# Nanobody mutations at a helical site on a sulfurtransferase

The target is a sulfurtransferase, or possibly one domain of it. The binding site is mostly helical, with an acidic and aromatic stretch followed by a lysine- and arginine-rich helix and a short loop. The binder is a 117-residue nanobody (VHH).

Target sequence: MADILGAKVDEEGFLVDLGDWSKEIAEQMAKDDDVSLSEEHWDVINFLREYFEEYQIAPAVRVLTKAIAKRMGKDKGNSKYLYSLFPYGPGKQGCRFAGLPKPTGCI

Starting nanobody: QLQLVESGGGLVQAGGSLRLSCTASGSTSRMGWFRQGPGKEREFVASINVRDGTTYYVDSVKGRFTISRDNAKNTLYLQMNSLKSEDTAVYYCAAIVSPTAIEYDHWGKGTRVTVSS

In silico complex, binder last:
């Protein structure tokens, strides 16, 4: 029975109770993956959380890349850039840091 | 209906500076500047997240252009320094109202910037 800062996580490190999420938990998850969360990471994490709040599902990676292209420029709306922020997968790792459920689609 | 009104365009010599302004009539989650040069597609220039102030720039303007916002006046700025002839374009203010929107859904009419050599 694993936990992070007192919150339960599953065997892949996703929060069991999404209501337990905090910025401190996201930072610890990133630290455990050797990722330092930059403003660019937080812009993505906040988008994922806001999207989930509205639609009750995580965006597909294609939806995420399109949103990033519009927000940050076309040169950043692609898999190469997103993997530079989230080396273990922008969908899977991004949703984990955002305190969202494991994405149902690949990545 | 959200309205965006740009100002500050004009004619300027290469190496010169201009400051563009855009006043929004309502709340936004993100604002940005796009530009369309003669015979070209509209391209992203810069954006700012209204909540946290995070900024992004296309590489060709980094170090020369600065986007900023006055939250009290609901006004977006683009300070353009070291202008080049390739910066000649109609500059558009754009906004995303919903934080989850994928595309900019509100646009100004544009302000023309002409950079002479």
């Amino acid at each position: 029975m694993a936990d992070i800062l007192g919150a339960k996580v599953d065997e892949e490190g996703f929060l069991v109770d999404l209501g337990d999420w905090s910025k401190e938990i996201a930072e610890q998850m990133a630290k455990d993956d050797d990722v330092s969360l930059s403003e660019e990471h937080w812009d993505v994490i906040n988008f994922l959380r806001e999207y989930f709040e509205e639609y009750q599902i995580a965006p597909a990676v294609r939806v995420l890349t399109k949103a990033i292209a519009k927000r940050m420029g076309k040169d950043k709306g692609n898999s190469k850039y997103l993997y530079s922020l989230f080396p273990y997968g922008p969908g899977k790792q991004g949703c984990r840091f955002a305190g969202l459920p494991k994405p149902t689609g690949c990545i | 209906q959200l309205q965006l009104v740009e100002s500050g365009g004009g004619l300027v010599q290469a190496g010169g500076s201009l400051r563009l302004s855009c006043t929004a009539s309502g709340s936004t989650s993100r604002m940005g500047w796009f530009r369309q040069g003669p015979g070209k597609e509209r391209e992203f220039v810069a954006s700012i997240n209204v909540r946290d102030g995070t900024t992004y720039y296309v590489d060709s303007v980094k170090g020369r252009f600065t986007i900023s916002r006055d939250n009290a006046k609901n006004t977006l700025y683009l300070q353009m320094n070291s202008l080049k002839s390739e910066d000649t374009a109609v500059y558009y203010c754009a906004a995303i109202v919903s934080p989850t929107a994928i595309e900019y859904d509100h646009w100004g009419k544009g302000t023309r910037v002409t950079v002479s050599s």

All structures here are models, and every effect on binding is predicted from them rather than measured. Numbering runs sequentially along each chain, not by an antibody scheme. Each round mutates the best design so far, called the reference, and is compared with it. Mutations carry forward only when the reference changes.

## The basic helix and the edge of the acidic stretch

Round 1 makes I102E, which is expected to hurt binding. The nanobody's Ile102 rests against target Val63, Lys66 and Ala67, while the glutamate variant cannot be placed reliably. This largely nonpolar patch probably suits a carboxylate poorly, even with a lysine close by.

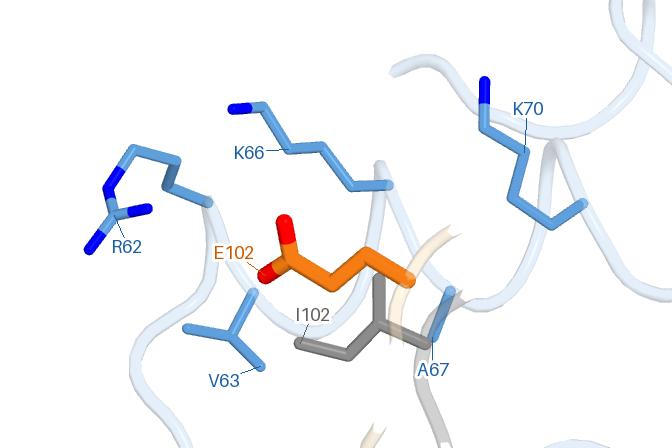
I102E near target Val63, Lys66 and Ala67, with the old side chain in gray, the new one in orange and target residues in blue. Each close-up shows one of several predicted models, with close polar atoms joined by dashes; the text counts only contacts that most of the models share.

In round 2, R30V is expected to hurt. Binder Arg30 forms a salt bridge with target Asp43 and lies against target Arg71, despite their shared positive charge. The variant's pose is uncertain, but valine has no charge to offer the aspartate and may be too short to keep the packing.

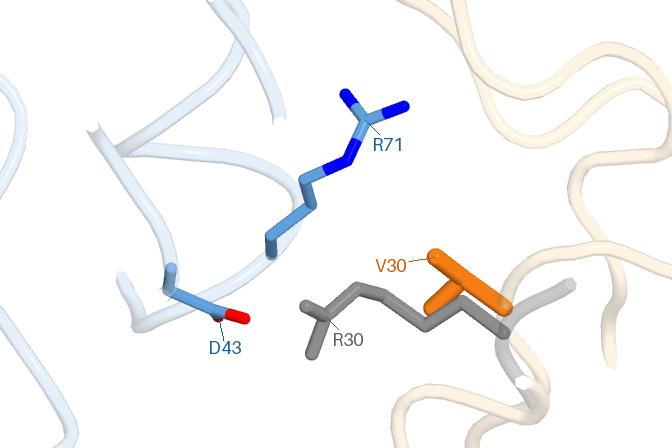
R30V beside target Asp43 and Arg71.

Round 3 reverses a charge with E103K, and this is expected to hurt. Binder Glu103 pairs with target Lys66 in a salt bridge. No dependable model of the variant emerges, though a lysine facing this basic helix would plausibly turn attraction into repulsion.

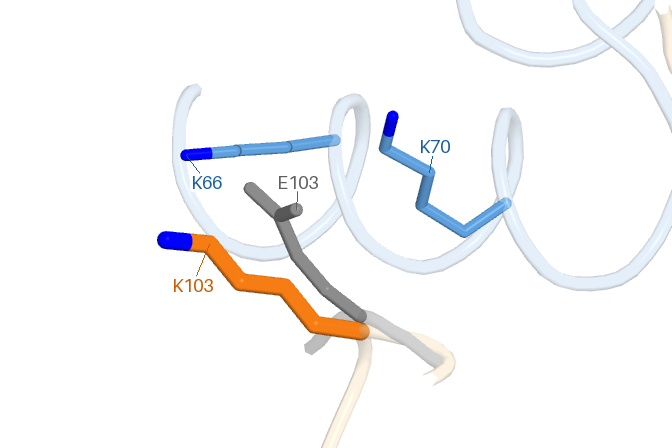
E103K laid onto the reference pose, with target Lys66 and Lys70.

Y56M + I102D, in round 4, is expected to hurt. Binder Tyr56 touches target Glu40, Asp43 and Met72 and hydrogen-bonds to Asp43. The pair removes that ring and its hydroxyl while putting a charge in place of the binder's nonpolar Ile102. The resulting complex is poorly defined, and neither mutation can be singled out.

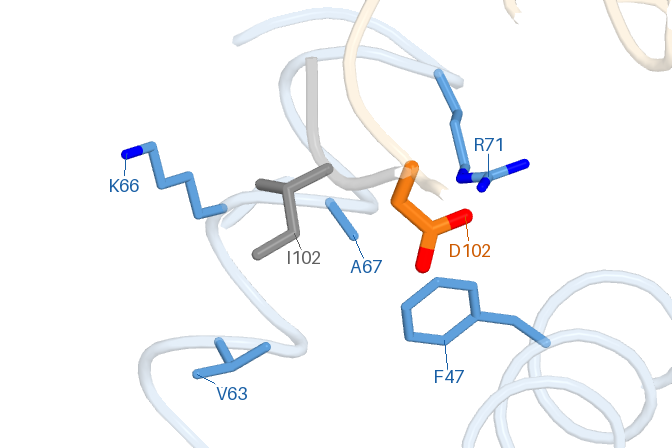
I102D overlaid on the reference pose, near target Val63, Lys66 and Ala67.

Round 5 tries P99H, which is expected to hurt. Binder Pro99 sits against target Glu50, and its backbone hydrogen-bonds to target Arg71. Proline may hold the nanobody's third binding loop (CDR3) in shape for that bond, but the histidine variant gives no trustworthy pose to check this against.

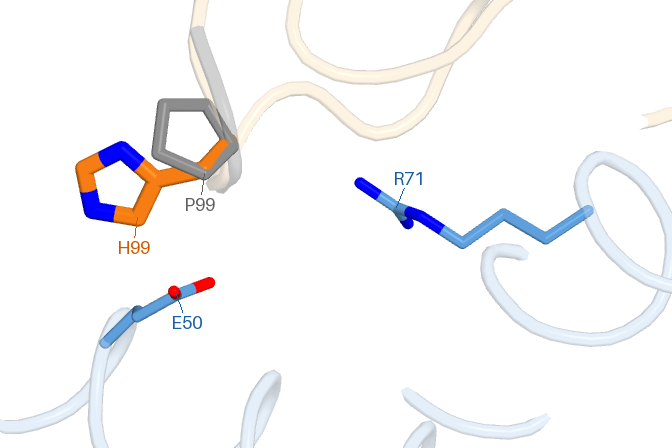
P99H with target Glu50 and Arg71.

Y56W enlarges an aromatic ring in round 6 and is expected to hurt. Tryptophan lacks the hydroxyl that tyrosine offers target Asp43, and it may be too bulky beside target Glu40 and Met72. Its own contacts are unknown because the variant does not settle into a clear position.

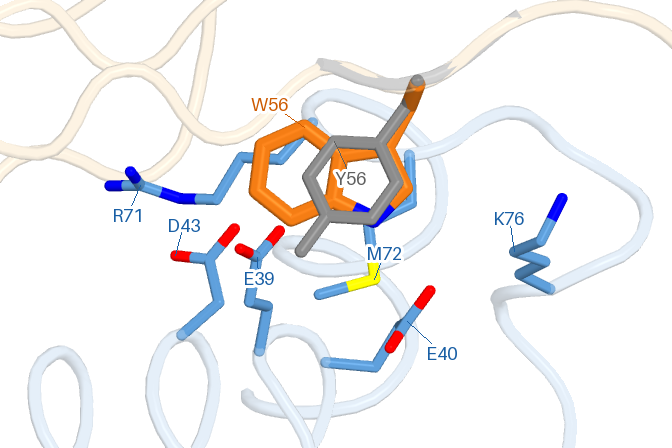
Y56W superimposed on the reference pose, among target Glu40, Asp43, Met72 and Lys76.

Round 7 makes R30W, which is expected to help greatly, and the variant becomes the reference. Binder Trp30 gives up the salt bridge but packs against both Asp43 and Arg71 of the target. Elsewhere, binder Tyr56 reaches target Lys76, binder Phe44 loses touch with target Arg71, and binder Asp52 comes near the like-charged target Asp43.

A broad, neutral ring probably covers the target's arginine without repelling it. Removing the charge is evidently not enough, since valine does that too.

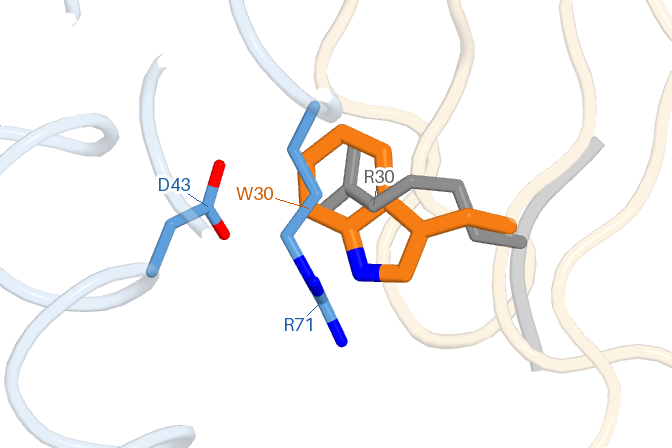
R30W next to target Asp43 and Arg71.

## The helix face from target Val63 to Arg71

In round 8, I102R is expected to hurt severely. Isoleucine's fit against target Val63, Lys66 and Ala67 gives way to a complex that cannot be modelled with confidence. Either charge now fares badly here, which suggests a need for nonpolar packing, and the basic helix may also repel arginine.

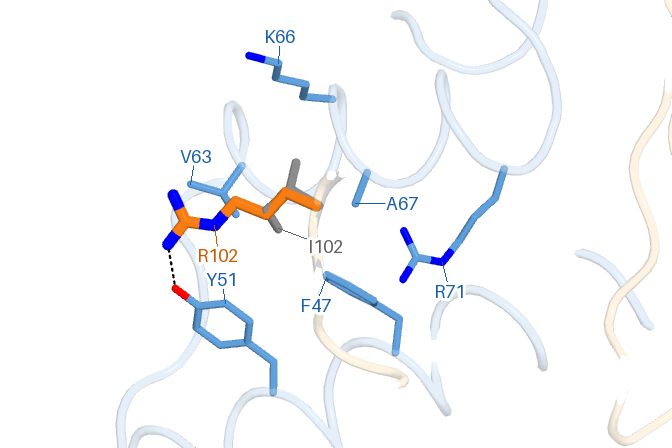
I102R among target Val63, Lys66, Ala67 and Arg71.

Round 9 puts methionine at the same position, I102M, and is expected to hurt. Methionine touches the same target residues as isoleucine, while binder Glu103 stops packing against target Lys66 and gains a salt bridge to target Lys70. These contacts do not clearly explain the result, although the stiffer, branched isoleucine may fit better.

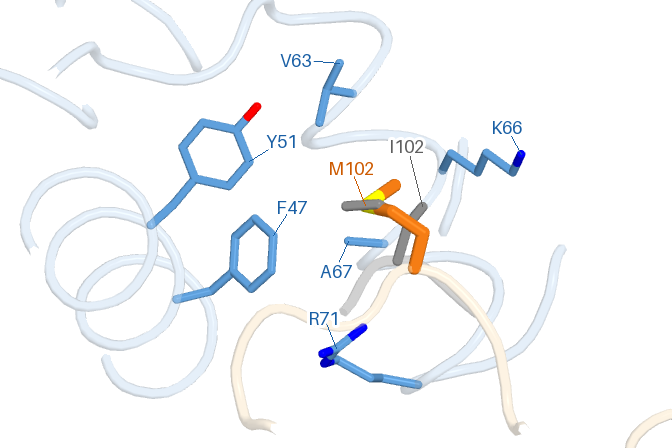
I102M with target Val63, Lys66 and Ala67.

S47N, the mutation of round 10, is expected to hurt a great deal. Binder Ser47 hydrogen-bonds to the backbone of target Arg71, and the asparagine variant has no reliable placement. So close an approach to the main chain probably leaves room only for a small side chain.

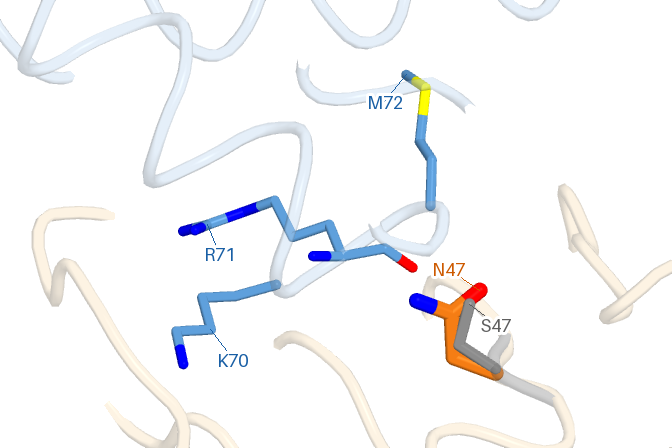
S47N laid onto the reference pose, beside target Lys70, Arg71 and Met72.

## The patch around target Tyr51 and Glu54

Round 11 trims a side chain with T100A, which is expected to help and joins the reference. Binder Thr100 touches target Glu50, Tyr51 and Glu54 and hydrogen-bonds to Glu54, whereas alanine keeps only the packing against Glu54. However, binder Ile102 gains contact with target Phe47 and Tyr51, along with a backbone hydrogen bond to target Arg71. The smaller residue seems to let the loop sit closer.

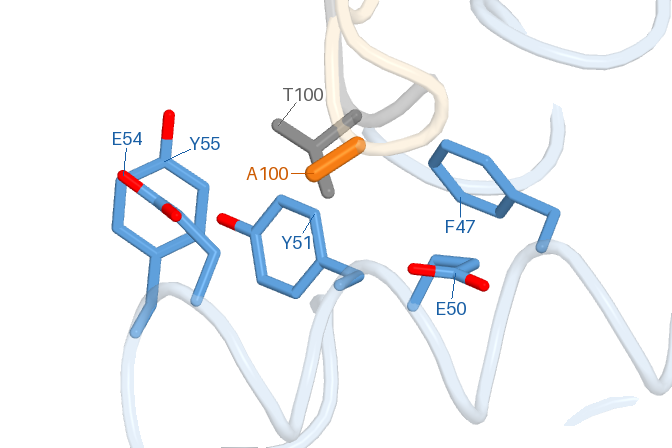
T100A near target Glu50, Tyr51 and Glu54.

In round 12, S98R is expected to make little difference, so the reference keeps its serine. Binder Ser98 only grazes target Arg71, while arginine forms a salt bridge with target Glu54 and a hydrogen bond with target Tyr55. The cost of ordering a long side chain and stripping away its water may offset these bonds.

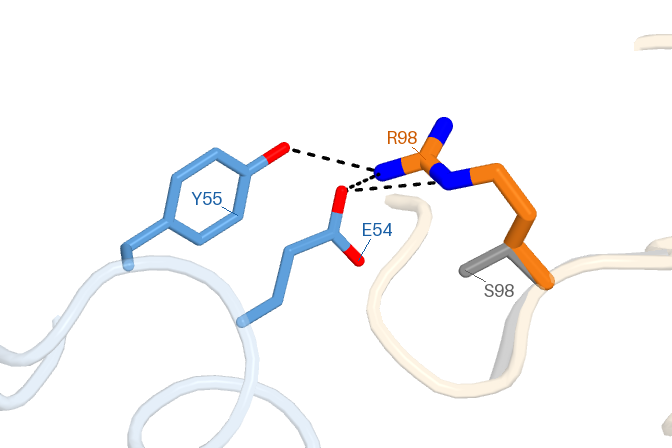
S98R with target Glu54 and Tyr55.

## Target Asp43 and the acidic stretch

Round 13 removes a hydroxyl with Y56F, a change expected to hurt. Phenylalanine still lies against target Glu40, Met72 and Lys76, but loses both the hydrogen bond and the packing with target Asp43. Since the ring's other contacts survive, the hydroxyl appears to matter in its own right.

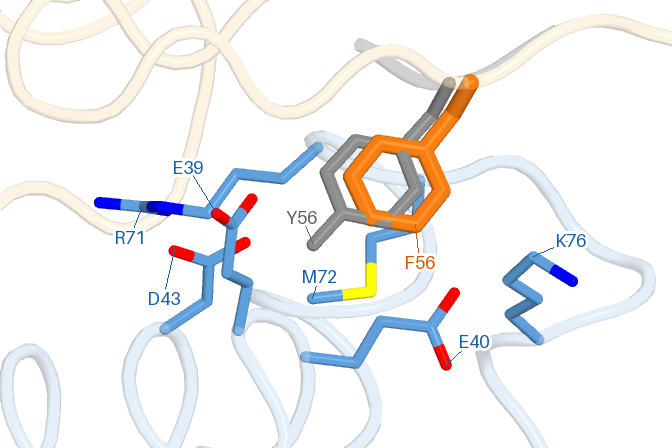
Y56F among target Glu40, Asp43, Met72 and Lys76.

Round 14 combines W30M + A101S and is expected to hurt substantially. Binder Met30 reaches target Arg71 but not Asp43, and binder Ser101 keeps alanine's backbone hydrogen bond to Arg71. Binder Ile102 loses its contact with target Tyr51 and its backbone bond to Arg71, and binder Glu103 no longer packs against target Lys66.

A new hydrogen bond from binder Thr54 to target Glu39 and a salt bridge from binder Glu103 to target Lys70 do not compensate. Poorer coverage at position 30, a displaced loop or both could be responsible, as neither mutation is tested alone.

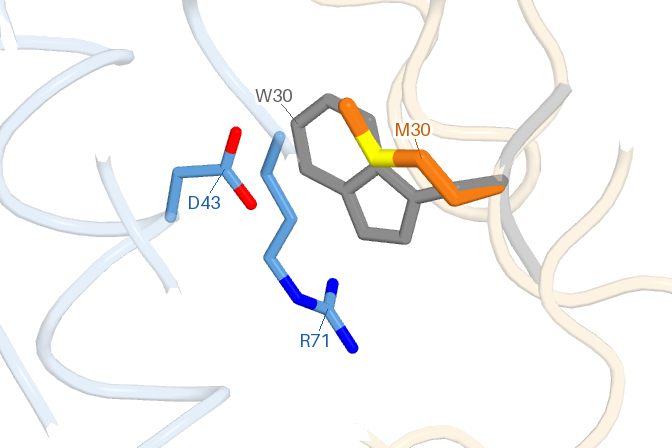
W30M beside target Asp43 and Arg71.

D52S + S98R, in round 15, is expected to help, and both mutations enter the reference. Binder Ser52 hydrogen-bonds to target Asp43, where aspartate had placed a like charge, and binder Arg98 again engages target Glu54 and Tyr55. In addition, binder Asn49 packs against target Asp43, binder Thr54 bonds to target Glu39, and binder Ala100 touches target Tyr51.

S98R alone changes little on the same reference, so the gain seems to depend on D52S, probably through relief of repulsion. Whether it also needs the arginine is untested.

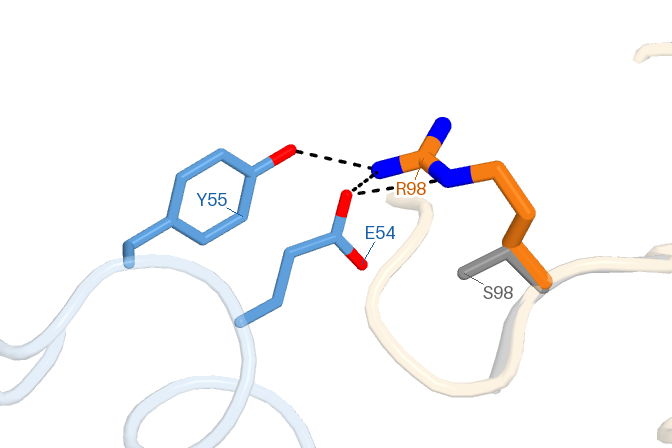
S98R, one mutation of the pair, with target Glu54 and Tyr55.

Round 16 makes T54N, which is expected to leave binding about the same and is not kept. Threonine touches and hydrogen-bonds to target Glu39. Asparagine still touches that residue, bonds to its backbone, and adds packing and a hydrogen bond with target Asp43. That aspartate already has several partners, so another may add little.

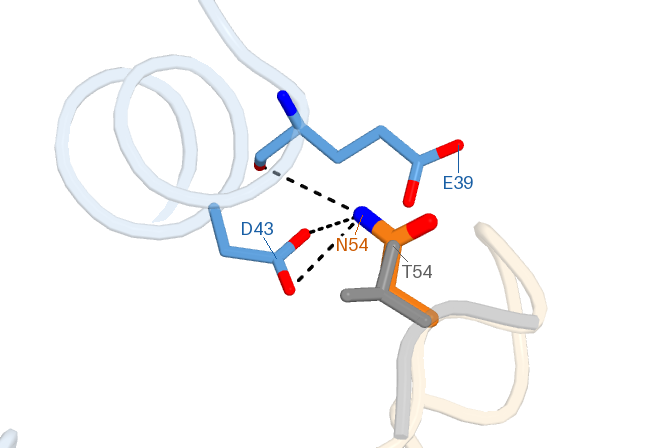
T54N near target Glu39 and Asp43.

In round 17, N49Y is expected neither to help nor to hurt appreciably, and the reference stands. Asparagine touches and hydrogen-bonds to target Asp43, whereas tyrosine lies against target Asp43 and Asn46 and bonds to target Glu50. Among other shifts, binder Trp30 trades target Asp43 for Met72, and binder Thr54 loses its packing against target Glu39. The gains and losses appear to cancel.

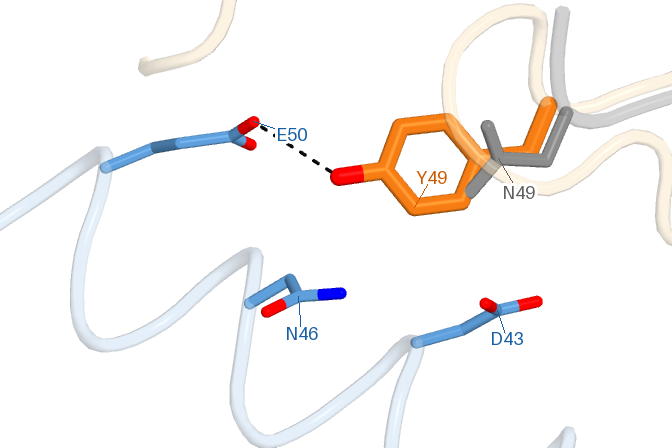
N49Y with target Asp43, Asn46 and Glu50.

## The whole interface

The best design of the series carries R30W + D52S + S98R + T100A. It is predicted to bind far better than the starting nanobody, and its interface is modelled with confidence.

Its sequence: QLQLVESGGGLVQAGGSLRLSCTASGSTSWMGWFRQGPGKEREFVASINVRSGTTYYVDSVKGRFTISRDNAKNTLYLQMNSLKSEDTAVYYCAAIVRPAAIEYDHWGKGTRVTVSS

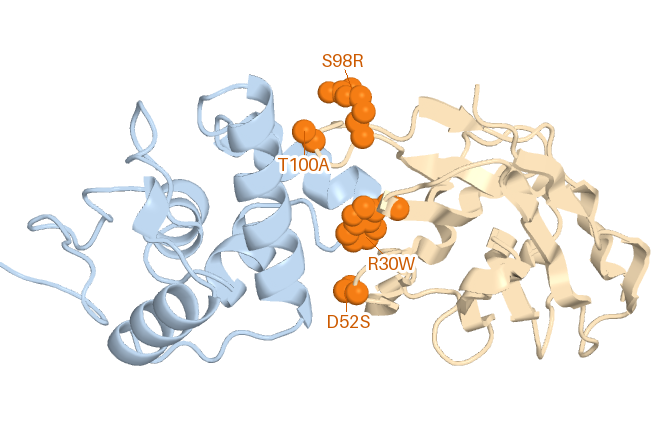
The whole final complex, with the target in pale blue, the binder in pale orange and the side chains that differ from the start as orange spheres.

The predictions favor a binder built around the target's Arg71 and Asp43. A broad, neutral ring at binder position 30 covers both. The arginine also hydrogen-bonds to the CDR3 backbone at Pro99, Ala101 and Ile102, and its own backbone meets the binder's small Ser47. The aspartate suits neutral hydrogen-bond donors, notably the hydroxyls of binder Tyr56 and Ser52.

Along the basic helix, the models prefer a branched, nonpolar isoleucine at binder position 102 and an acidic residue at 103, with a small alanine at 100 that seems to let the loop settle. Binder positions 49, 54 and 98 tolerate the alternatives tried, but new polar contacts there bring no clear predicted gain on their own.

The changes to avoid in the binder are either charge or methionine at 102, lysine at 103, valine at 30, a larger side chain at 47, histidine in place of Pro99 and loss of the Tyr56 hydroxyl. Like charges beside the target's Arg71 and Asp43 also appear unfavorable.